# Designing a nanobody against a Parcubacteria endonuclease

The target is an endonuclease from the Parcubacteria group.

Target sequence, possibly a single domain: MDSIYLLISETGDKTYIGFTNDIRERIKKHKDQHVKSTKYFGKFRCFIIENIDNIREARIREKYWKSCVGRKKLKYLFNHGPIV

Starting nanobody, numbered sequentially rather than by an antibody scheme: QVQLVESGGGLVQAGGSLRLSCAVSGRTFGIYVMGWFRQAPGKEREFVAGINLILGSTYVADSAKGRFTISRDNAKNSVYLQMDSLKPEDTALYYCAAMRGFPEDGLPREGTYDYWGQGTQVTVSS

This is the structural model for those sequences.
């Protein structure tokens, strides 16, 4: 199972979209500042955007959520309703 | 808006058991951490137990360790606090709380919870 996730800095001004097959291990890397893109986020919260069992579909969804269109949709859903 | 509704409180004799329930409804996107807090009259609210719904990890405060268990039922959007071996010191108003996302260290802190229920009274008589 692959996860597409969102990190948001505690101040809310920095975001990162990631992809992993082990969310617990990946979050530890972010916490330990072993991920260049998020090294200077400080404290953050993590949100699971999707869990996907098919690797081909997971890569398509990853590309979507990392796109400009995907990021705008994510911001809208944060402000207006639930995603499961 | 997110609504938290606690139930299952009541009067019980020392050594007895209760099971508290917390039902979550409304705009539940990103509610991944839930916890139980309690407040006795004249005391500060204190953490009792928490669960990370994504990682599955749980934490129980030292005062309740070995006696209380937090669990979940995703089908009912509910979290439970099983309280065994109850003591008069456990008498308090018990609150359910929820947090969007989960923190980097996974540690439950009162200040990080975004939503709170009204509470359910637990009274333990000797």
């Amino acid at each position: 199972m692959d996860s597409i996730y969102l990190l948001i800095s505690e101040t809310g001004d920095k975001t990162y979209i990631g992809f992993t097959n082990d969310i617990r291990e990946r979050i530890k890397k972010h916490k330990d500042q072993h991920v260049k893109s998020t090294k200077y986020f400080g404290k953050f919260r993590c949100f699971i955007i999707e869990n996907i069992d098919n690797i081909r579909e997971a890569r398509i969804r990853e590309k979507y959520w990392k796109s400009c269109v995907g990021r705008k949709k994510l911001k809208y859903l944060f402000n207006h309703g639930p995603i499961v | 808006q997110v609504q938290l509704v606690e139930s299952g409180g009541g009067l019980v004799q020392a050594g007895g058991s209760l099971r508290l329930s917390c039902a979550v409804s409304g705009r539940t996107f990103g509610i991944y951490v839930m916890g139980w807090f309690r407040q006795a009259p004249g005391k500060e609210r204190e953490f009792v137990a928490g669960i990370n719904l994504i990682l599955g990890s749980t934490y129980v405060a030292d005062s309740a360790k070995g006696r209380f268990t937090i669990s979940r039922d995703n089908a009912k959007n509910s979290v439970y606090l099983q309280m065994d071996s109850l003591k008069p010191e456990d008498t308090a108003l018990y609150y359910c709380a929820a947090m969007r996302g989960f923190p980097e260290d996974g540690l439950p802190r009162e200040g990080t919870y975004d939503y709170w229920g009204q509470g359910t009274q637990v009274t333990v008589s000797s």

All complexes here are computed models, and the binding outcomes drawn from them are predictions, not measurements.

## The binder's CDR loops

Q: The starting binder has no reliable pose on the target, so its contacts are unknown. What follows from L55->F in CDR2 with R100->N in CDR3?

A: The variant comes out behind in the prediction, and the starting design remains the incumbent, the best so far. The pose is still uncertain, so contacts offer no explanation.

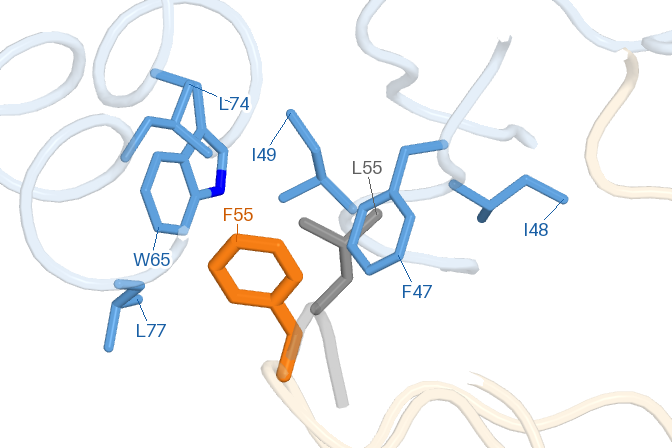
L55->F near target F47, I48 and W65, with the old binder laid onto the new pose, the old side chain gray, the new one orange and target residues blue. Throughout, dashed lines are the polar contacts of just the one model drawn; a bond that most other predictions lack is treated as absent in the text.

Q: Binder Y32 in CDR1 has no assignable partner. How does Y32->L fare?

A: It is computed to be unfavorable. Leucine gives up an aromatic ring and a hydroxyl, but without a dependable pose neither can be tied to the result.

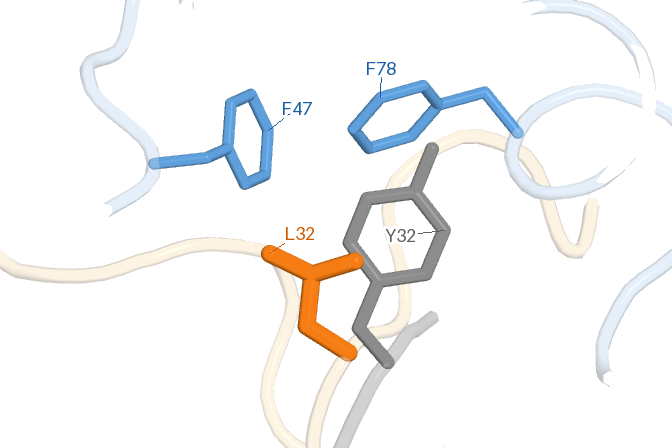
Y32->L near target F47 and F78, with the old binder overlaid on the new pose.

Q: What about F29->I in CDR1 with I54->L in CDR2, where the old contacts are also unknown?

A: The pair is predicted to weaken binding. Both positions stay hydrophobic, and the unsettled model suggests no cause.

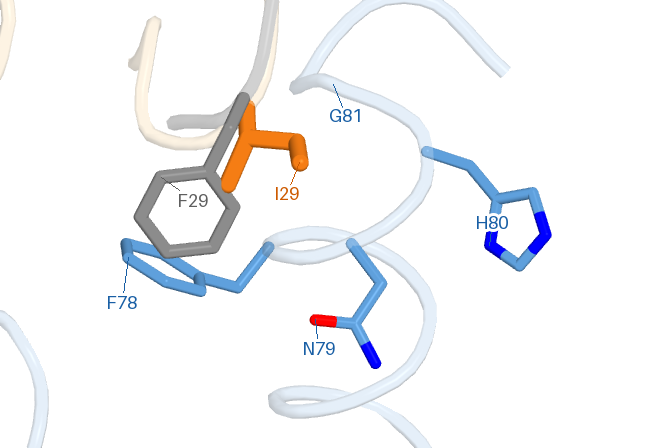
F29->I near target F78, N79 and H80, with the old binder overlaid on the new pose.

Q: Again without known contacts, F29->Y adds a hydroxyl to CDR1 and E104->N removes a charge from CDR3. What results?

A: A predicted loss. The binder's placement remains unclear, and the two effects cannot be separated.

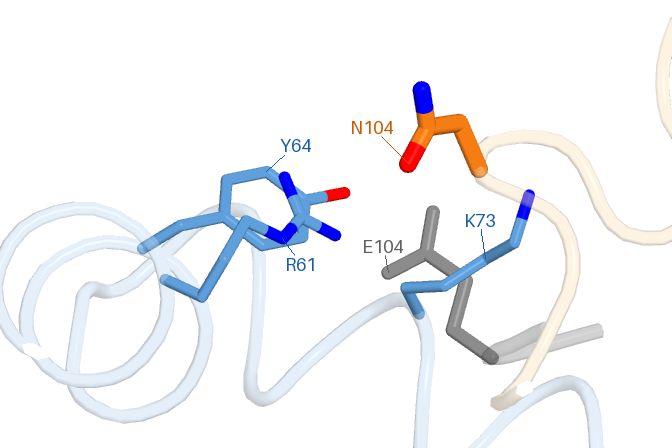
E104->N near target R61, Y64 and K73, with the old binder overlaid on the new pose.

Q: G30->S puts a small polar side chain at a CDR1 position with no established partner. How does it compare?

A: It is expected to reduce affinity, with no trustworthy pose to show why.

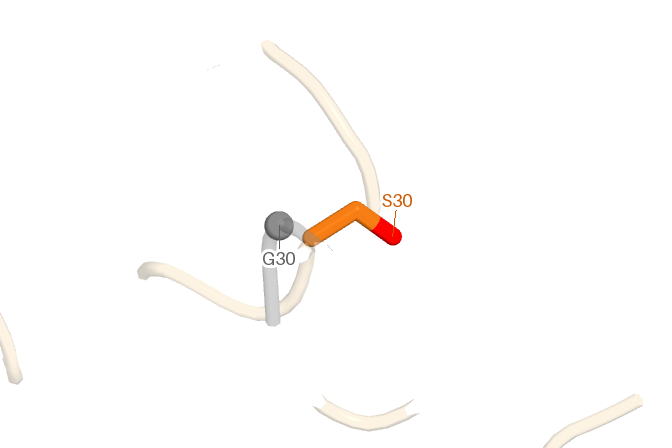
G30->S, with the old binder overlaid on the new pose and no target residue close enough to draw.

Q: What if that glycine takes G30->L, while L55->G removes a CDR2 side chain whose contacts are unknown?

A: This variant falls behind the starting design in the prediction. Its binding mode is unresolved, and so is the reason.

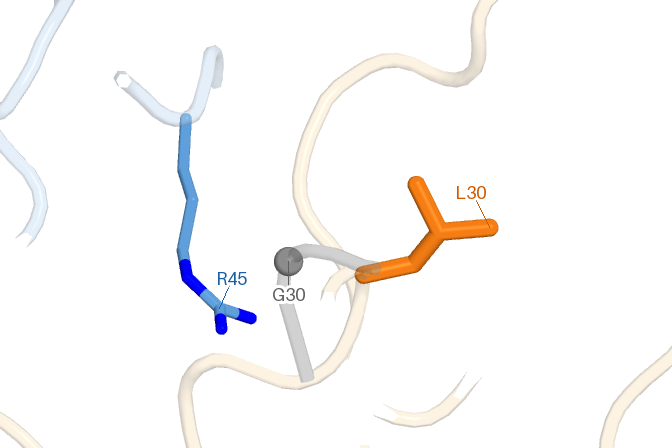
G30->L near target R45, with the old binder overlaid on the new pose.

## Along CDR3

Q: Binder P103 and E104 have no defined contacts. What do P103->V and E104->D do together?

A: They bring a large predicted gain, and the variant becomes the incumbent. A definite pose appears: binder D104 rests against target K31 and forms a salt bridge with it, while V103 grazes target I27 and F44. Removing proline may free the loop, and the shorter acid may suit the lysine, but neither substitution is tested alone.

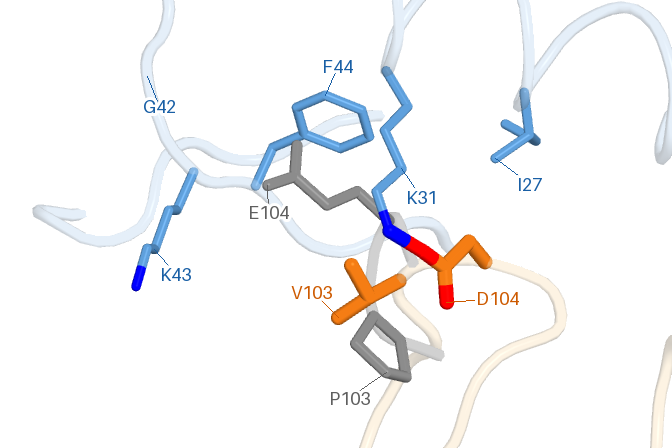
P103->V and E104->D with target I27, K31 and F44.

Q: Binder M99 lies against target R45. What is the effect of M99->Q?

A: It is computed to be unfavorable. Q99 only brushes R45. Elsewhere, binder Y32 gains packing with target I48, and binder R109 is no longer near the like-charged target K43. Methionine probably suits the hydrocarbon stem of arginine better than a polar amide does.

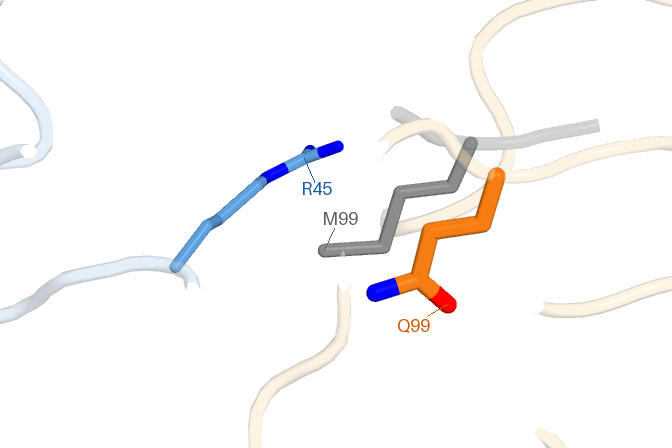
M99->Q beside target R45.

Q: Next to the M99 contact, binder R100 makes a backbone hydrogen bond to target R45 and leans on target F47. How do M99->A and R100->D fare together?

A: They are predicted to weaken binding greatly, and the pose becomes unreliable. Shortening both side chains plausibly strips away packing, though the charge reversal could also matter.

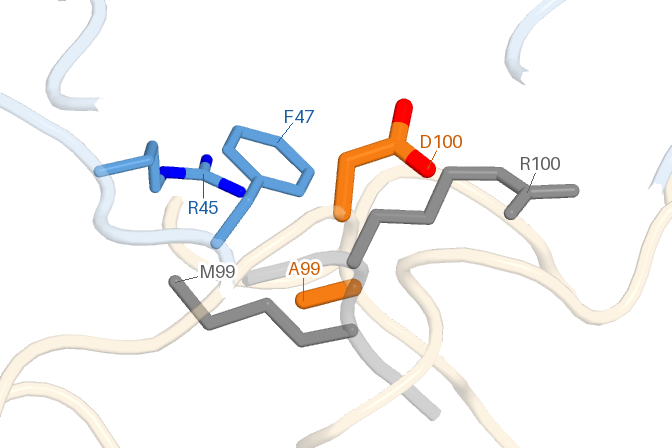
M99->A and R100->D with target R45 and F47.

Q: Binder F102 packs against target C46 and I48, and shares a backbone hydrogen bond with C46. What does F102->L do?

A: It causes a large predicted loss, leaving no dependable pose. Leucine is also hydrophobic and can make the same backbone bond, so the ring's size and flat shape seem important.

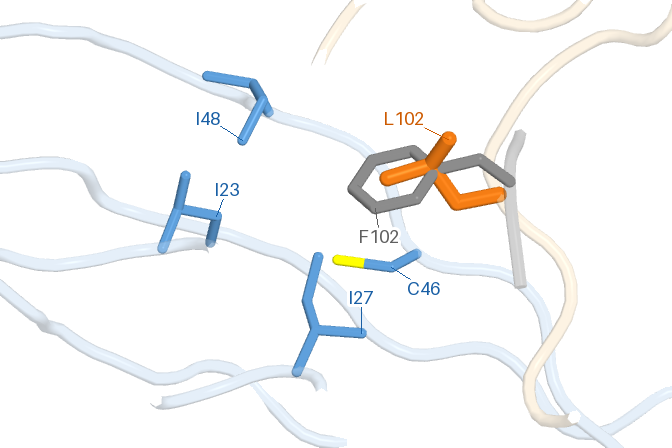
F102->L among target I23, I27, C46 and I48.

## The target strand from R45 to I48

Q: In CDR1, Y32 sits against target F47 and hydrogen-bonds to the backbone of target I48. What happens with Y32->H?

A: The variant comes out ahead in the prediction and becomes the incumbent. H32 keeps both interactions, while binder F29 gains contact with target L77 and binder F102 loses its packing with I48. The smaller ring may do tyrosine's job while letting CDR1 settle more closely.

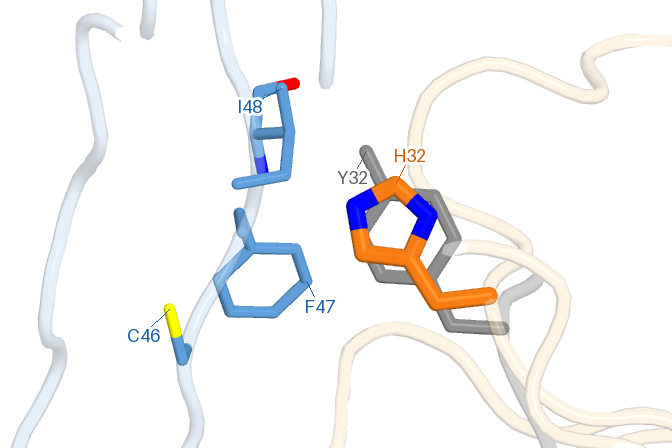
Y32->H with target C46, F47 and I48.

Q: With H32 in place, binder M99 still lies on target R45. How does M99->Q fare in this setting?

A: It is again expected to reduce affinity, and glutamine again makes only glancing contact with R45. The repeat supports a preference for nonpolar packing here.

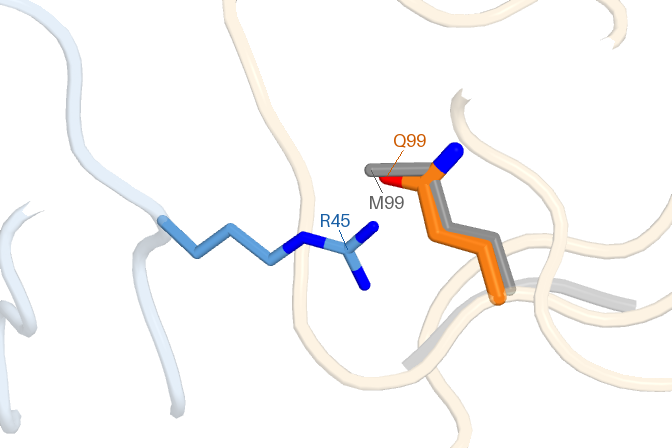
M99->Q next to target R45.

## The target's C-terminal tail

Q: In CDR1, G26 shares a backbone hydrogen bond with target V84, and T28 lightly touches target P82 and V84. What do G26->A and T28->D bring?

A: The prediction is essentially unchanged, so the incumbent stays. A26 has no stable contact, and D28 skims target G81 and P82. Binder R27 loses its contacts with target H80, G81 and I83, while binder R100 gains a hydrogen bond to the backbone of target F78, perhaps compensating.

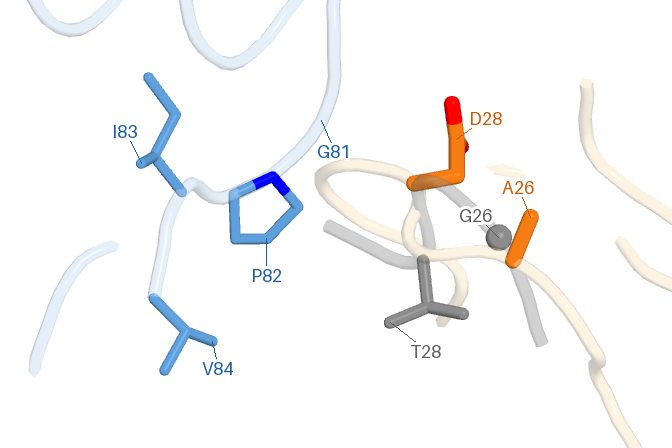
G26->A and T28->D beside target G81, P82, I83 and V84.

## Around target R24, I27 and C46

Q: Binder F102 now packs against target I27 and C46, keeping its backbone bond to C46. What follows from F102->P?

A: It is computed to be strongly unfavorable, and the pose loses definition. Like leucine, proline lacks the aromatic ring. It also has no backbone NH and restricts the loop, which may hinder pairing with the target strand.

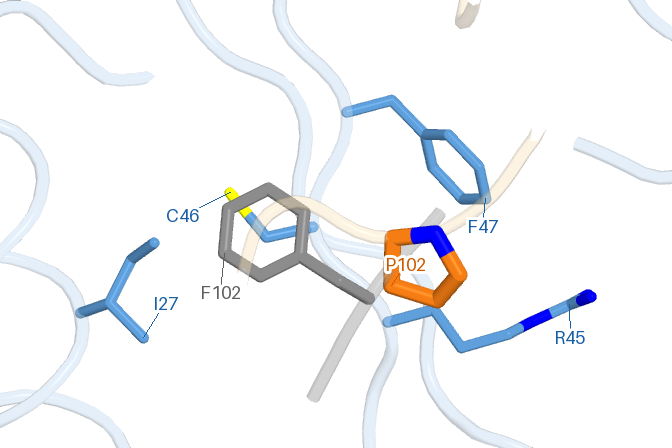
F102->P with target I27, R45, C46 and F47.

Q: D105 in CDR3 forms a salt bridge with target R24. How does D105->F compare?

A: It comes out behind in the prediction. F105 packs against target I23, R24 and I27, and binder F102 regains target I48. However, the salt bridge disappears, along with the hydrogen bonds from binder L55 and S57 to R24 and the packing of binder D104 on target K31. Added hydrophobic contact apparently cannot repay the disrupted polar network.

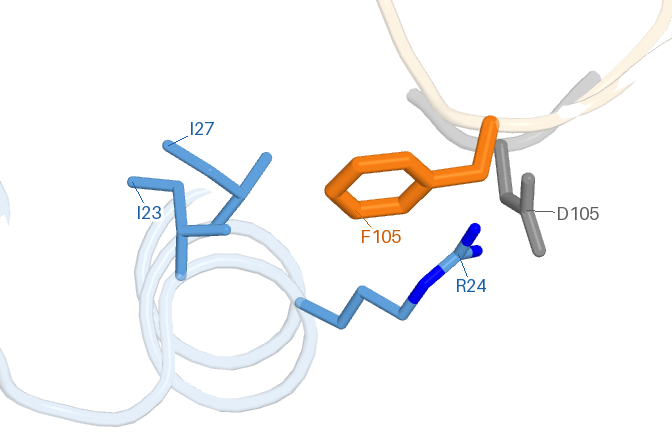
D105->F with target I23, R24 and I27.

## CDR1 and the interface edges

Q: Binder G26 bonds to target V84, backbone to backbone. What does G26->S do alone?

A: Predicted binding stays about level, and the incumbent is kept. S26 has no lasting contact, and binder R27 again releases the target's tail. Binder F29 gains packing with target F47, and binder R100 packs against target F78 and bonds to its backbone. As with alanine, one set of contacts seems to be traded for another.

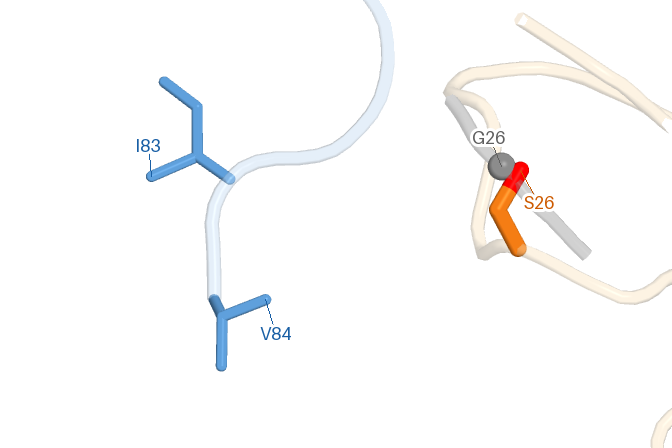
G26->S near target I83 and V84.

Q: Binder R27 lies against target H80 and I83 and bonds to the backbone of target G81, while binder D105 pairs with target R24. What results from R27->L with D105->Q?

A: A large predicted loss. Neither new residue holds a steady contact, and hydrogen bonds vanish from binder G26 to target V84 and from binder S57 to target R24. Loosening two patches at once may explain the size. Earlier variants shed the R27 contacts without a net cost, which casts suspicion on losing D105, but this pair cannot apportion the effect.

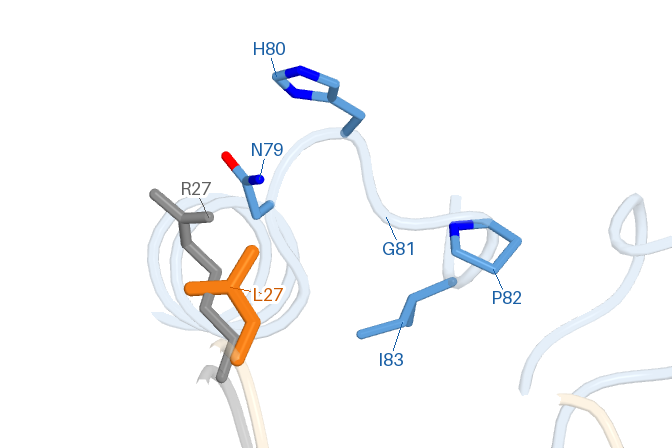
R27->L near target H80, G81 and I83.

## CDR2 and CDR3 along the target strand

Q: I54 in CDR2 rests on target I48, and T112 in CDR3 makes a backbone hydrogen bond to target R45. How do I54->V and T112->N fare?

A: The pair is expected to enhance affinity and is carried forward. Both contacts persist, while binder R100 gains packing with target F78 and binder F102 with target I48. The smaller valine may leave room for a closer fit, but neither substitution can be credited alone.

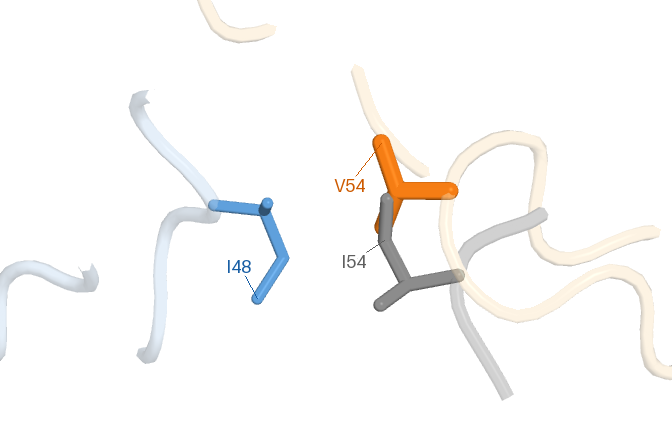
I54->V beside target I48.

## The whole interface

The best design overall combines Y32->H, I54->V, P103->V, E104->D and T112->N. It comes out far ahead of the start in the prediction, with a confidently modelled interface.

Final sequence: QVQLVESGGGLVQAGGSLRLSCAVSGRTFGIHVMGWFRQAPGKEREFVAGINLVLGSTYVADSAKGRFTISRDNAKNSVYLQMDSLKPEDTALYYCAAMRGFVDDGLPREGNYDYWGQGTQVTVSS

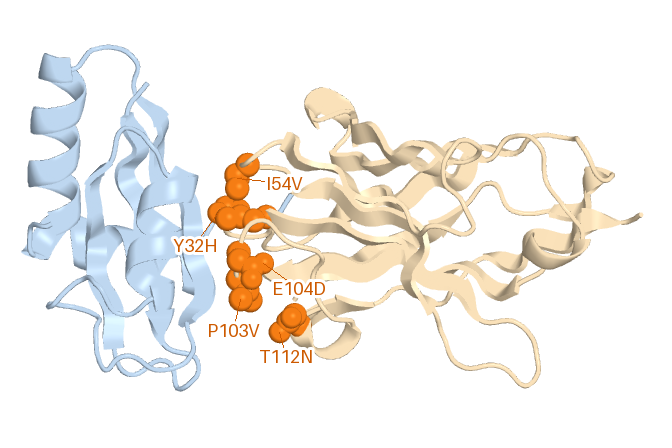
The final complex, with the target pale blue, the binder pale orange and side chains that differ from the start as orange spheres.

The predictions favor a binder that covers the target strand from R45 to I48 with both packing and backbone hydrogen bonds. In CDR3, that means aromatic F102 against target I27, C46 and I48, nonpolar M99 along target R45, and long R100 over target F47 and F78. Binder N112 and D114 also engage R45, through a backbone bond and a salt bridge respectively. The binder's small polar ring at H32 and compact hydrophobic V54 complete this patch.

Around it, binder F29 covers target L77 and F78, and binder L55 and S57 hydrogen-bond to target R24. Binder G26 and R27 hold the target's tail, although those contacts appear exchangeable. The predictions also favor V103 with D104 in the binder, and keeping D105, even though the salt bridges these acids make in earlier models are not among the final model's main contacts.

The binder changes to avoid, as predicted, are leucine or proline at 102, glutamine at 99, alanine at 99 together with aspartate at 100, and trading the polar network around target R24 for hydrophobic bulk.